The binder, a nanobody, covers a surface of bacterial molybdopterin converting factor subunit 1 formed by two strands, the edge of a helix and several loops, including the C-terminal tail. Structures and outcomes alike come from computation, and none has been measured in an experiment.

Target sequence: MIKVKLIYFSRIREVIGKSSEEISVKSKIVGDLIEELQDIGREYEVLKGKEFKVYFAVDQKLLTDLDSSICGAKEIAFFPPMTGG

Starting nanobody sequence: QVQLQESGGGLVQPGGSLRLSCAASGDLSNLDAMGWYRQSPGKQRELVATIFDDGDTFHVYSVKGRFTISRENAKNAWYLQMNSLKPEDTGVYYCHAGFRGGRDSWGQGTQVTVSS

In silico complex, binder last:
């Protein structure tokens, strides 16, 4: 279990209904974290990127690979596309 | 249509400061993300910082603590305050506007050169 702060921006904040939260998770990579969050509520489906691509940053480092490690991370941010491409 | 115009670039010594301005005009309905990107020679354009319509900001790690994005809603403008500039900050800086629904717009770019 790791304790991490999750931060939600813009449309993702609106869908999830929170600006941030601190939770304990067992996942070690971003993709597994997104699947683990599905157990909390259906609003977290937005993070799967089906409506629009979801970007994330681990400790302010912008990443796109779902295999990105979250081990040792203090915060993970999720946000919508900031460009149209 | 939306037009974006950057200003405030220039030549500065390492450790110096610059403030970039972006003025937006046109149809700003559903504006969601207002940002700054930069492109160094031979590299891809990269995000520097974004301010969202709700006021939240995100800065990439390489500029954390040195650059601050801000917005002036009454003037449809956003700014990048760049302090403690380093030679690696050299590049063309573009302002960017992203809208709900996926459309976006870019400025033409302003050159920032950090050199002794």
């Amino acid at each position: 279990m790791i304790k991490v702060k999750l931060i939600y921006f813009s449309r993702i904040r609106e869908v999830i209904g929170k600006s941030s939260e601190e939770i304990s998770v067992k996942s070690k990579i971003v993709g597994d974290l997104i699947e683990e969050l599905q157990d909390i509520g259906r609003e977290y489906e937005v993070l799967k990127g089906k409506e629009f691509k979801v970007y994330f940053a681990v400790d302010q480092k912008l990443l796109t690979d779902l295999d990105s490690s979250i081990c040792g991370a203090k915060e993970i941010a999720f946000f919508p596309p900031m460009t149209g491409g | 249509q939306v037009q974006l115009q950057e200003s405030g670039g220039g030549l500065v010594q390492p450790g110096g400061s610059l403030r970039l301005s972006c003025a937006a005009s046109g149809d700003l309905s559903n504006l969601d993300a207002m940002g700054w990107y930069r492109q160094s020679p031979g590299k891809q354009r990269e995000l520097v910082a974004t301010i969202f319509d709700d006021g939240d900001t995100f800065h990439v790690y390489s500029v954390k603590g040195r650059f601050t994005i801000s917005r002036e809603n009454a003037k449809n403008a956003w700014y990048l305050q760049m302090n403690s500039l380093k030679p690696e900050d050299t590049g063309v800086y573009y302002c960017h506007a992203g809208f709900r629904g996926g459309r976006d717009s870019w400025g033409q770019g302003t050159q920032v050169t950090v050199s002794s």

Residues are numbered sequentially along each chain, without an antibody numbering scheme. Every mutation is in the nanobody, often in its binding loops, CDR1 to CDR3. Each trial is compared with the template, meaning the best design so far.

## Trial 1: positions 54 and 96

What happens with D54->W in CDR2 and H96->F in CDR3?

Result: The variant ranks lower and has no reliable pose. In the template, D54 forms a salt bridge with target R13, while H96 touches target T83 and hydrogen-bonds to the M82 backbone. Neither replacement can reproduce those polar interactions, so either could be responsible.

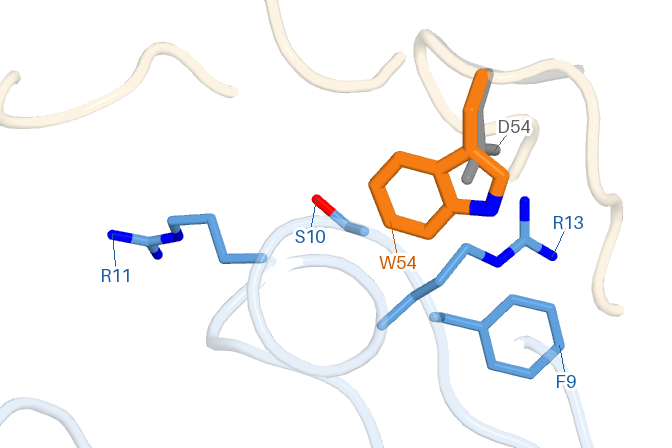
D54->W overlaid on the template's pose near target F9, S10, R11 and R13, with the old side chain gray, the new one orange and the target blue. Here and below, any dashes link polar atoms that lie close in one sampled model; the text follows the consensus of the predictions, so the two can differ.

## Trial 2: positions 52 and 56

How do F52->I and D56->W, both in CDR2, fare?

Result: The pair is predicted to diminish binding. F52 normally rests against target F9, S10, F79, P80 and M82, and D56 touches F9 and pairs with R13. The variant cannot be placed with confidence, perhaps because isoleucine underfills this largely hydrophobic patch or tryptophan crowds it.

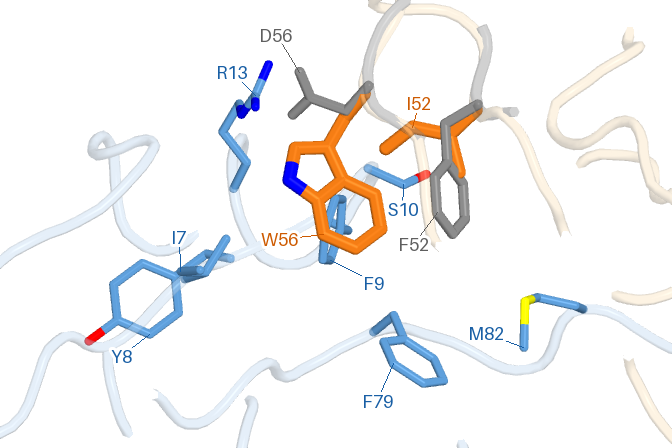
F52->I and D56->W overlaid on the template's pose near target F9, R13, F79 and M82.

## Trial 3: positions 58 and 104

What follows from F58->M in CDR2 with D104->S in CDR3?

Result: This is a poorer predicted binder, with an uncertain pose. It gives up the F58 ring, which lies against target A57, Q60 and F79, and the D104 side chain, which touches target T83 and hydrogen-bonds to the G84 backbone. The two losses cannot be separated.

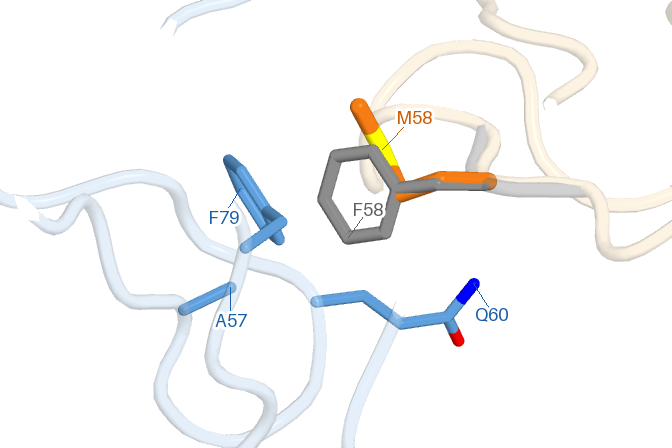
F58->M overlaid on the template's pose beside target A57, Q60 and F79.

## Trial 4: position 100

What does R100->Y do in CDR3?

Result: It ranks lower. R100 lies against target R11, an awkward meeting of positive charges, but also forms a salt bridge with target E14. Tyrosine removes both charge interactions, and no dependable pose emerges. In this template, the bridge may outweigh the repulsion.

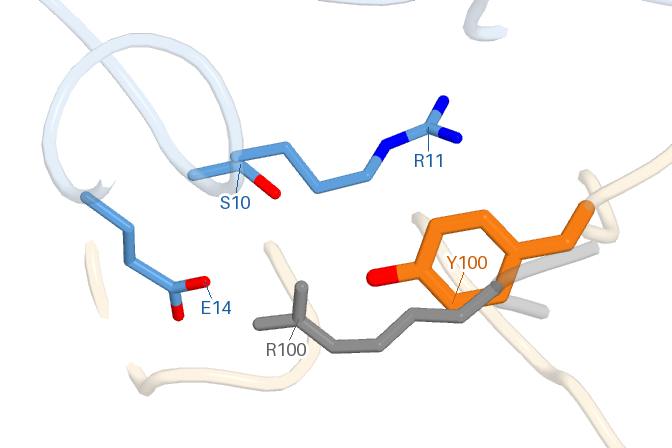
R100->Y near target S10, R11 and E14.

## Trial 5: position 52

How does F52->L perform alone?

Result: It is predicted to diminish binding, and the pose becomes unclear. Leucine is still hydrophobic, but probably cannot match the broad, flat ring in covering target F9, F79 and M82.

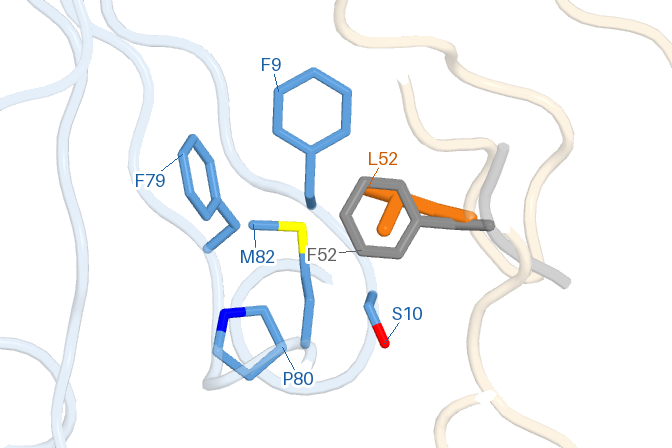
F52->L overlaid on the template's pose among target F9, S10, F79, P80 and M82.

## Trial 6: positions 32 and 98

What comes of D32->E in CDR1 and G98->H in CDR3?

Result: The variant ranks higher and becomes the template. D32 hydrogen-bonded to target S10, whereas the longer E32 forms a salt bridge with target R11 and touches P80. G98 only grazed target M82, but H98 lies along P81, M82 and T83 and hydrogen-bonds to the G84 backbone. Nanobody Y61 also gains contact with target K61. Better reach at either mutated position could explain the gain.

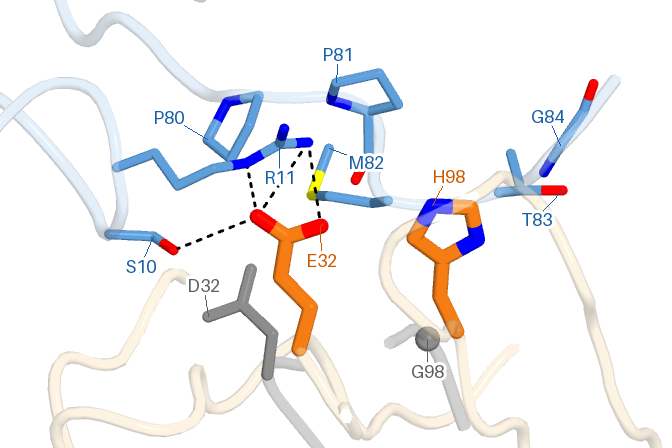
D32->E and G98->H with target S10, R11 and P80 through G84.

## Trial 7: position 52

What is the effect of adding a hydroxyl through F52->Y?

Result: This is a poorer predicted binder. Tyrosine keeps the contacts with target F9, S10, F79 and P80 and adds a hydrogen bond to the P80 backbone, but loses M82. The new bond apparently does not repay the lost hydrophobic contact.

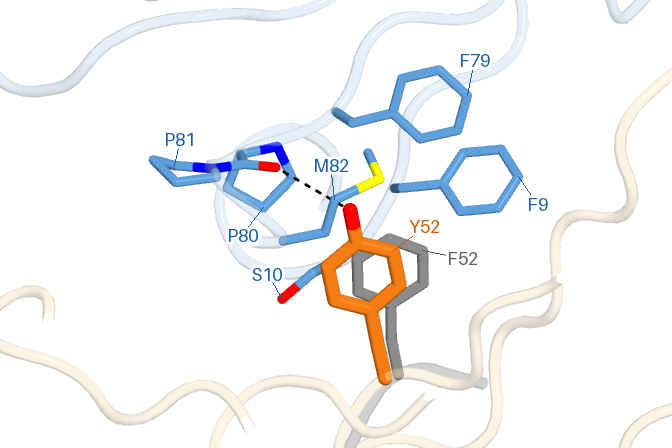
F52->Y among target F9, F79, P80 and M82.

## Trial 8: positions 52 and 58

How does the design respond to F52->P with F58->I?

Result: It ranks far lower, without a credible pose. Both rings that flank target F79 are gone, including the one at 58 that also reaches target L62 in this template. Proline may additionally distort the CDR2 backbone.

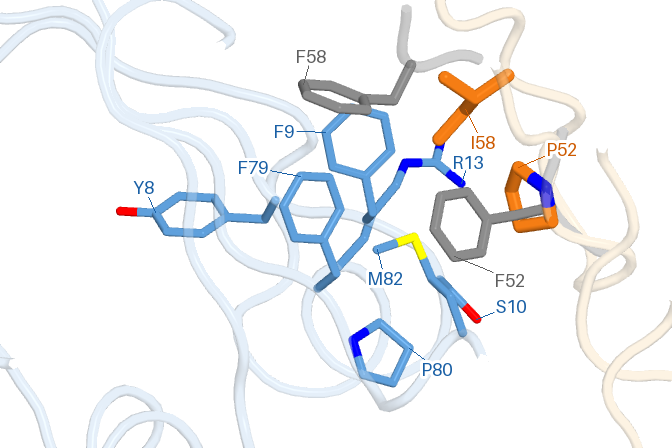
F52->P and F58->I overlaid on the template's pose near target F9, F79, P80 and M82.

## Trial 9: position 98

What does H98->L do?

Result: Predicted binding is about the same, and the template stays. Leucine still touches target M82 and T83, but loses P81 and the hydrogen bond to G84. This suggests that covering the tail matters more here than that particular bond.

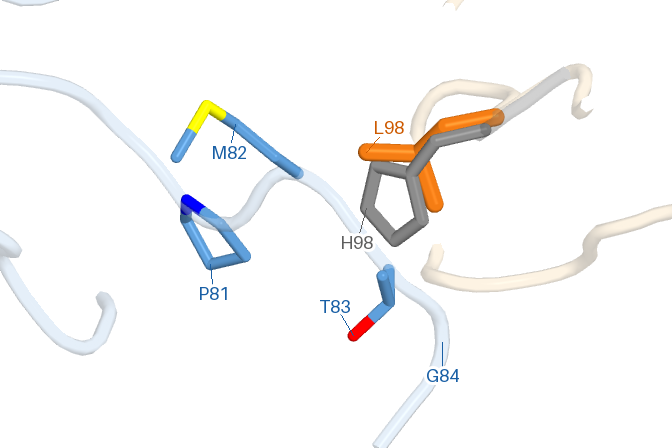
H98->L beside target P81, M82, T83 and G84.

## Trial 10: positions 32 and 52

What happens when E32->N accompanies F52->I?

Result: The variant is a much poorer predicted binder, and its placement is unresolved. Neutral asparagine cannot form the salt bridge with target R11, and isoleucine lacks the ring that met target F9 and F79. Both may contribute.

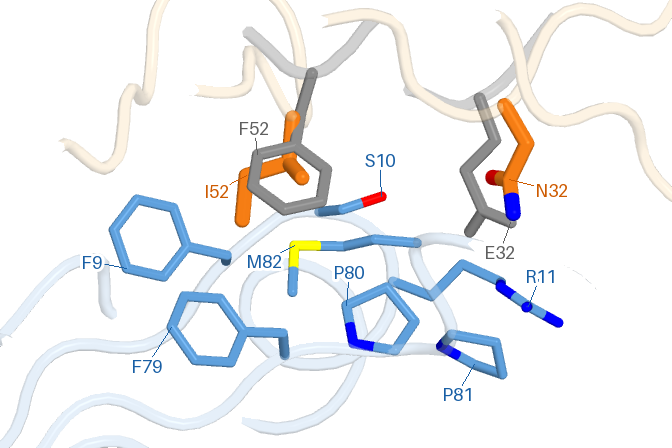
E32->N and F52->I overlaid on the template's pose near target F9, R11, F79 and M82.

## Trial 11: positions 50 and 58

How do T50->S and F58->Y fare in CDR2?

Result: Together they are predicted to diminish binding sharply, leaving no trustworthy pose. T50 touches target M82, and serine has one less methyl group to offer it. Tyrosine adds a hydroxyl that may fit badly near target A57, L62 and F79.

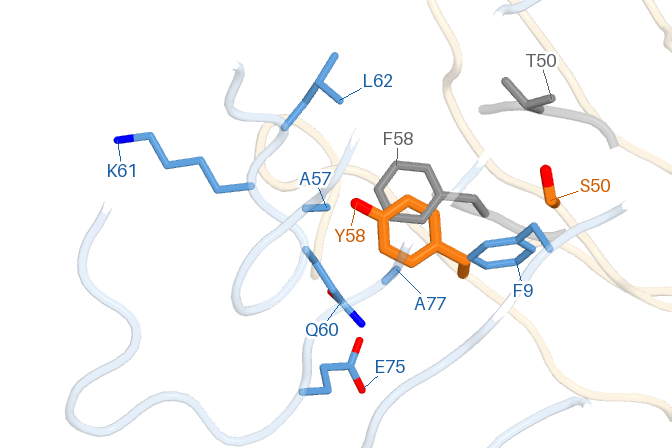
T50->S and F58->Y near target F9, A57, Q60 and L62.

## Trial 12: positions 50 and 52

What about T50->I with F52->T?

Result: The pair ranks far lower, and the pose is in doubt. Both original residues touch target M82. Small, polar threonine is probably a poor substitute for the F52 ring, so the trial says little about isoleucine at 50.

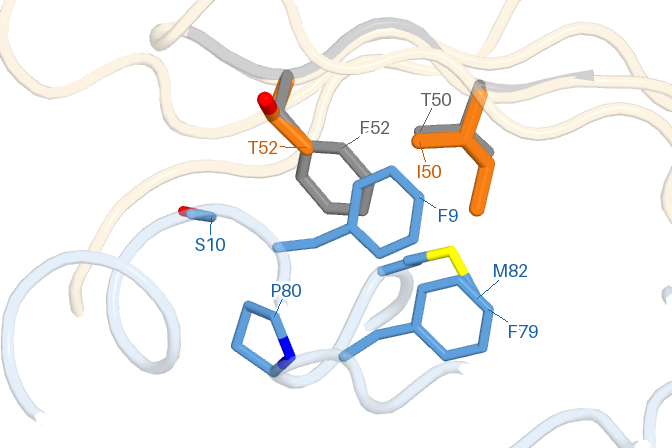
T50->I and F52->T overlaid on the template's pose near target F9, F79 and M82.

## Trial 13: positions 30 and 58

What follows from N30->G in CDR1 and F58->W?

Result: This is a poorer predicted binder. Position 30 has no stable target contact before or after. Tryptophan keeps target A57, Q60 and F79 but trades L62 for F9. The larger ring may sit less well, or glycine may loosen CDR1.

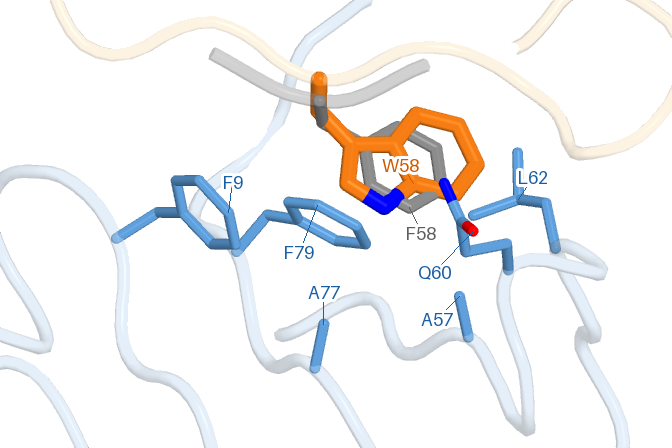
F58->W among target F9, A57, Q60, L62 and F79.

## Trial 14: positions 52 and 58

How does F52->I combine with F58->Y?

Result: The variant ranks far lower and cannot be positioned reliably. Both side chains that meet target F79 change, one losing its ring and the other gaining a polar tip. Each mutation has appeared in another lower-ranked pair, but neither has been tested alone.

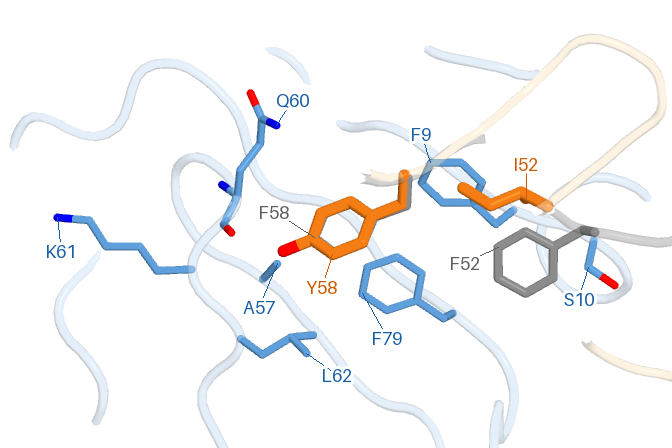
F52->I and F58->Y overlaid on the template's pose near target F9, A57, L62 and F79.

## Trial 15: positions 52 and 104

What do F52->W and D104->T bring?

Result: They are predicted to diminish binding. W52 keeps target F9, S10, F79 and M82 but loses P80. T104 merely touches target G84, losing the hydrogen bond and the T83 contact.

Elsewhere, nanobody Y37 and H96 gain hydrogen bonds to the target M82 backbone. However, nanobody H59 loses its backbone bond to target Q60, and H98 lets go of T83 and G84. The interface appears to shift unfavorably, though either mutation could cause this.

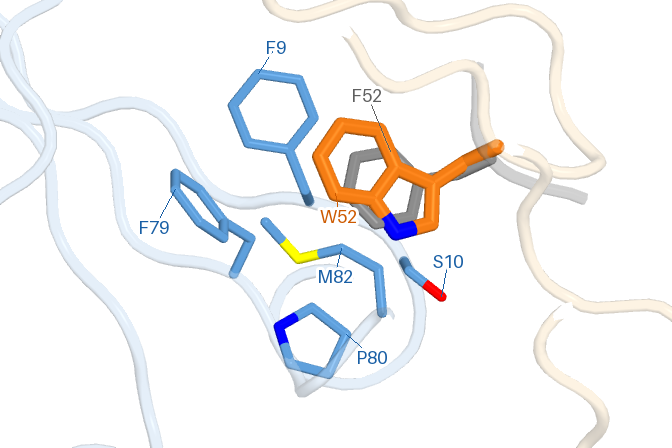
F52->W among target F9, S10, F79, P80 and M82.

## Trial 16: position 100

What does R100->Y do on the present template?

Result: It is predicted to boost binding, and the variant becomes the template. Tyrosine keeps the contact with target R11 without the repulsion, although nanobody H98 loses its bond to target G84.

The same mutation ranked lower in trial 4, when R100 had a salt bridge with target E14. That bridge is absent from the template used here, so removing the charge plausibly costs less. A mutation's effect can depend on its surroundings.

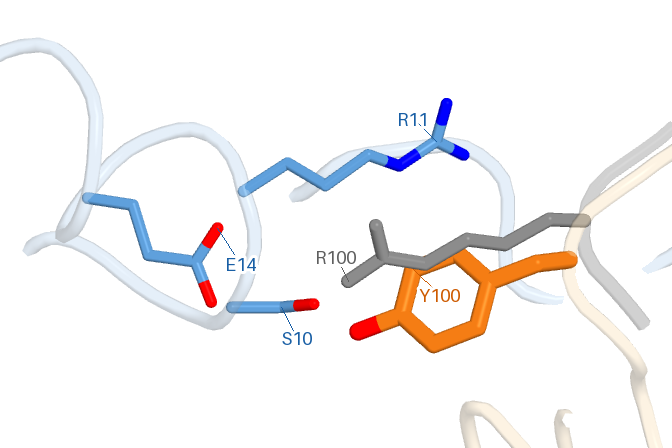
R100->Y near target S10, R11 and E14.

## Trial 17: positions 50 and 56

How do T50->V and D56->T perform in CDR2?

Result: The variant is a better predicted binder and takes over as the template. Valine keeps the contact with target M82, replacing a hydroxyl with a methyl that should suit methionine. T56 still touches target F9 but gives up the salt bridge with R13. A less polar surface may explain the gain, though neither mutation can take sole credit.

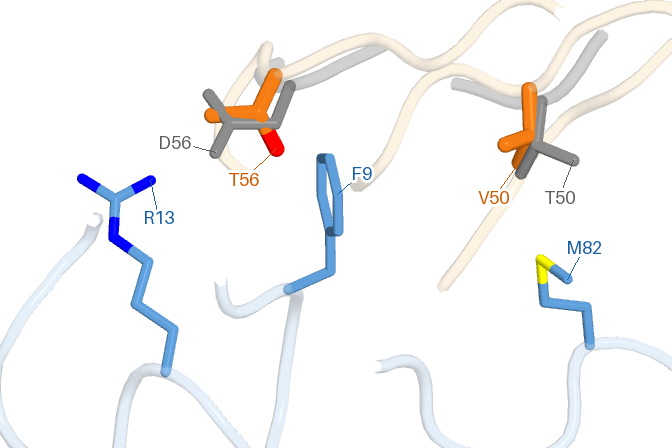
T50->V and D56->T with target F9, R13 and M82.

## Trial 18: positions 57 and 102

What comes of T57->A in CDR2 and G102->F in CDR3?

Result: The pair ranks lower. Before and after, position 57 only brushes target F9, and position 102 only brushes target G84. The contacts do not explain the drop.

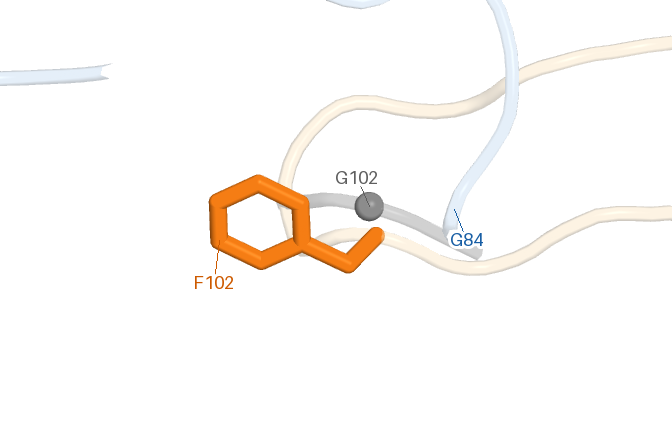
G102->F near target G84.

## Trial 19: position 31

What does L31->I do in CDR1?

Result: The ranking is essentially unchanged, and the template stays. Neither side chain makes lasting contact with the target, which fits a neutral swap between similar residues.

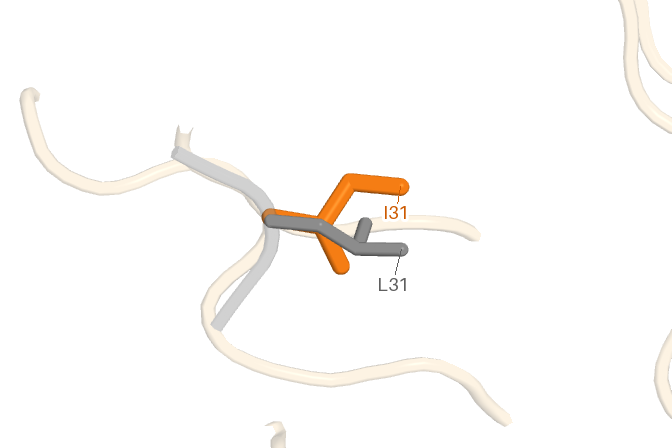
L31->I, with no target residue close enough to be drawn.

## The final design

The best design comes from trial 17 and carries D32->E, T50->V, D56->T, G98->H and R100->Y. It ranks far higher than the start, and its interface is predicted with confidence.

Final nanobody sequence: QVQLQESGGGLVQPGGSLRLSCAASGDLSNLEAMGWYRQSPGKQRELVAVIFDDGTTFHVYSVKGRFTISRENAKNAWYLQMNSLKPEDTGVYYCHAHFYGGRDSWGQGTQVTVSS

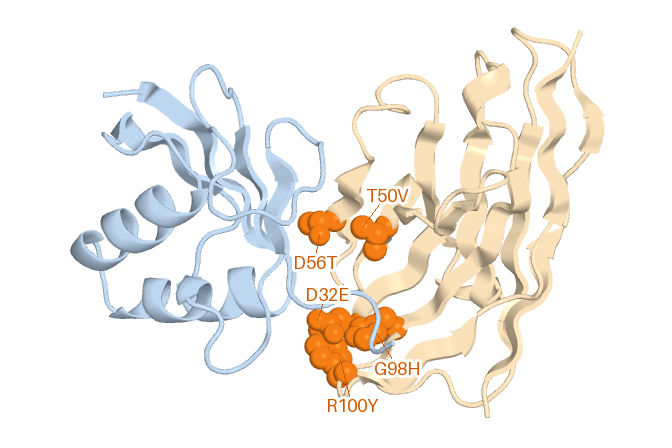
The whole final complex, with the target pale blue, the nanobody pale orange and side chains that differ from the start as orange spheres.

## What this target wants

The predictions favor phenylalanine at nanobody positions 52 and 58, covering the hydrophobic patch around target F9, L62, F79 and M82. Small, uncharged V50 and T56 suit its edges, while nanobody H59 and Y61 make backbone hydrogen bonds with target Q60.

Near the target's arginines, the favored arrangement has acidic E32 pairing with R11 and D54 with R13. Neutral Y100 also suits R11, provided no salt bridge to E14 is sacrificed. Along the target's tail, histidine or leucine at 98 covers M82 and T83, supported by nanobody Y37, H96 and D104.

Above all, the predictions argue against replacing F52 or F58. Every variant that did so ranked lower, even with another aromatic ring, although F58 was only changed alongside other mutations. Similarly indirect evidence counsels against removing the acids at 32, 54 and 104. An extra hydrogen bond does not by itself make a better predicted binder, especially if hydrophobic contact is lost.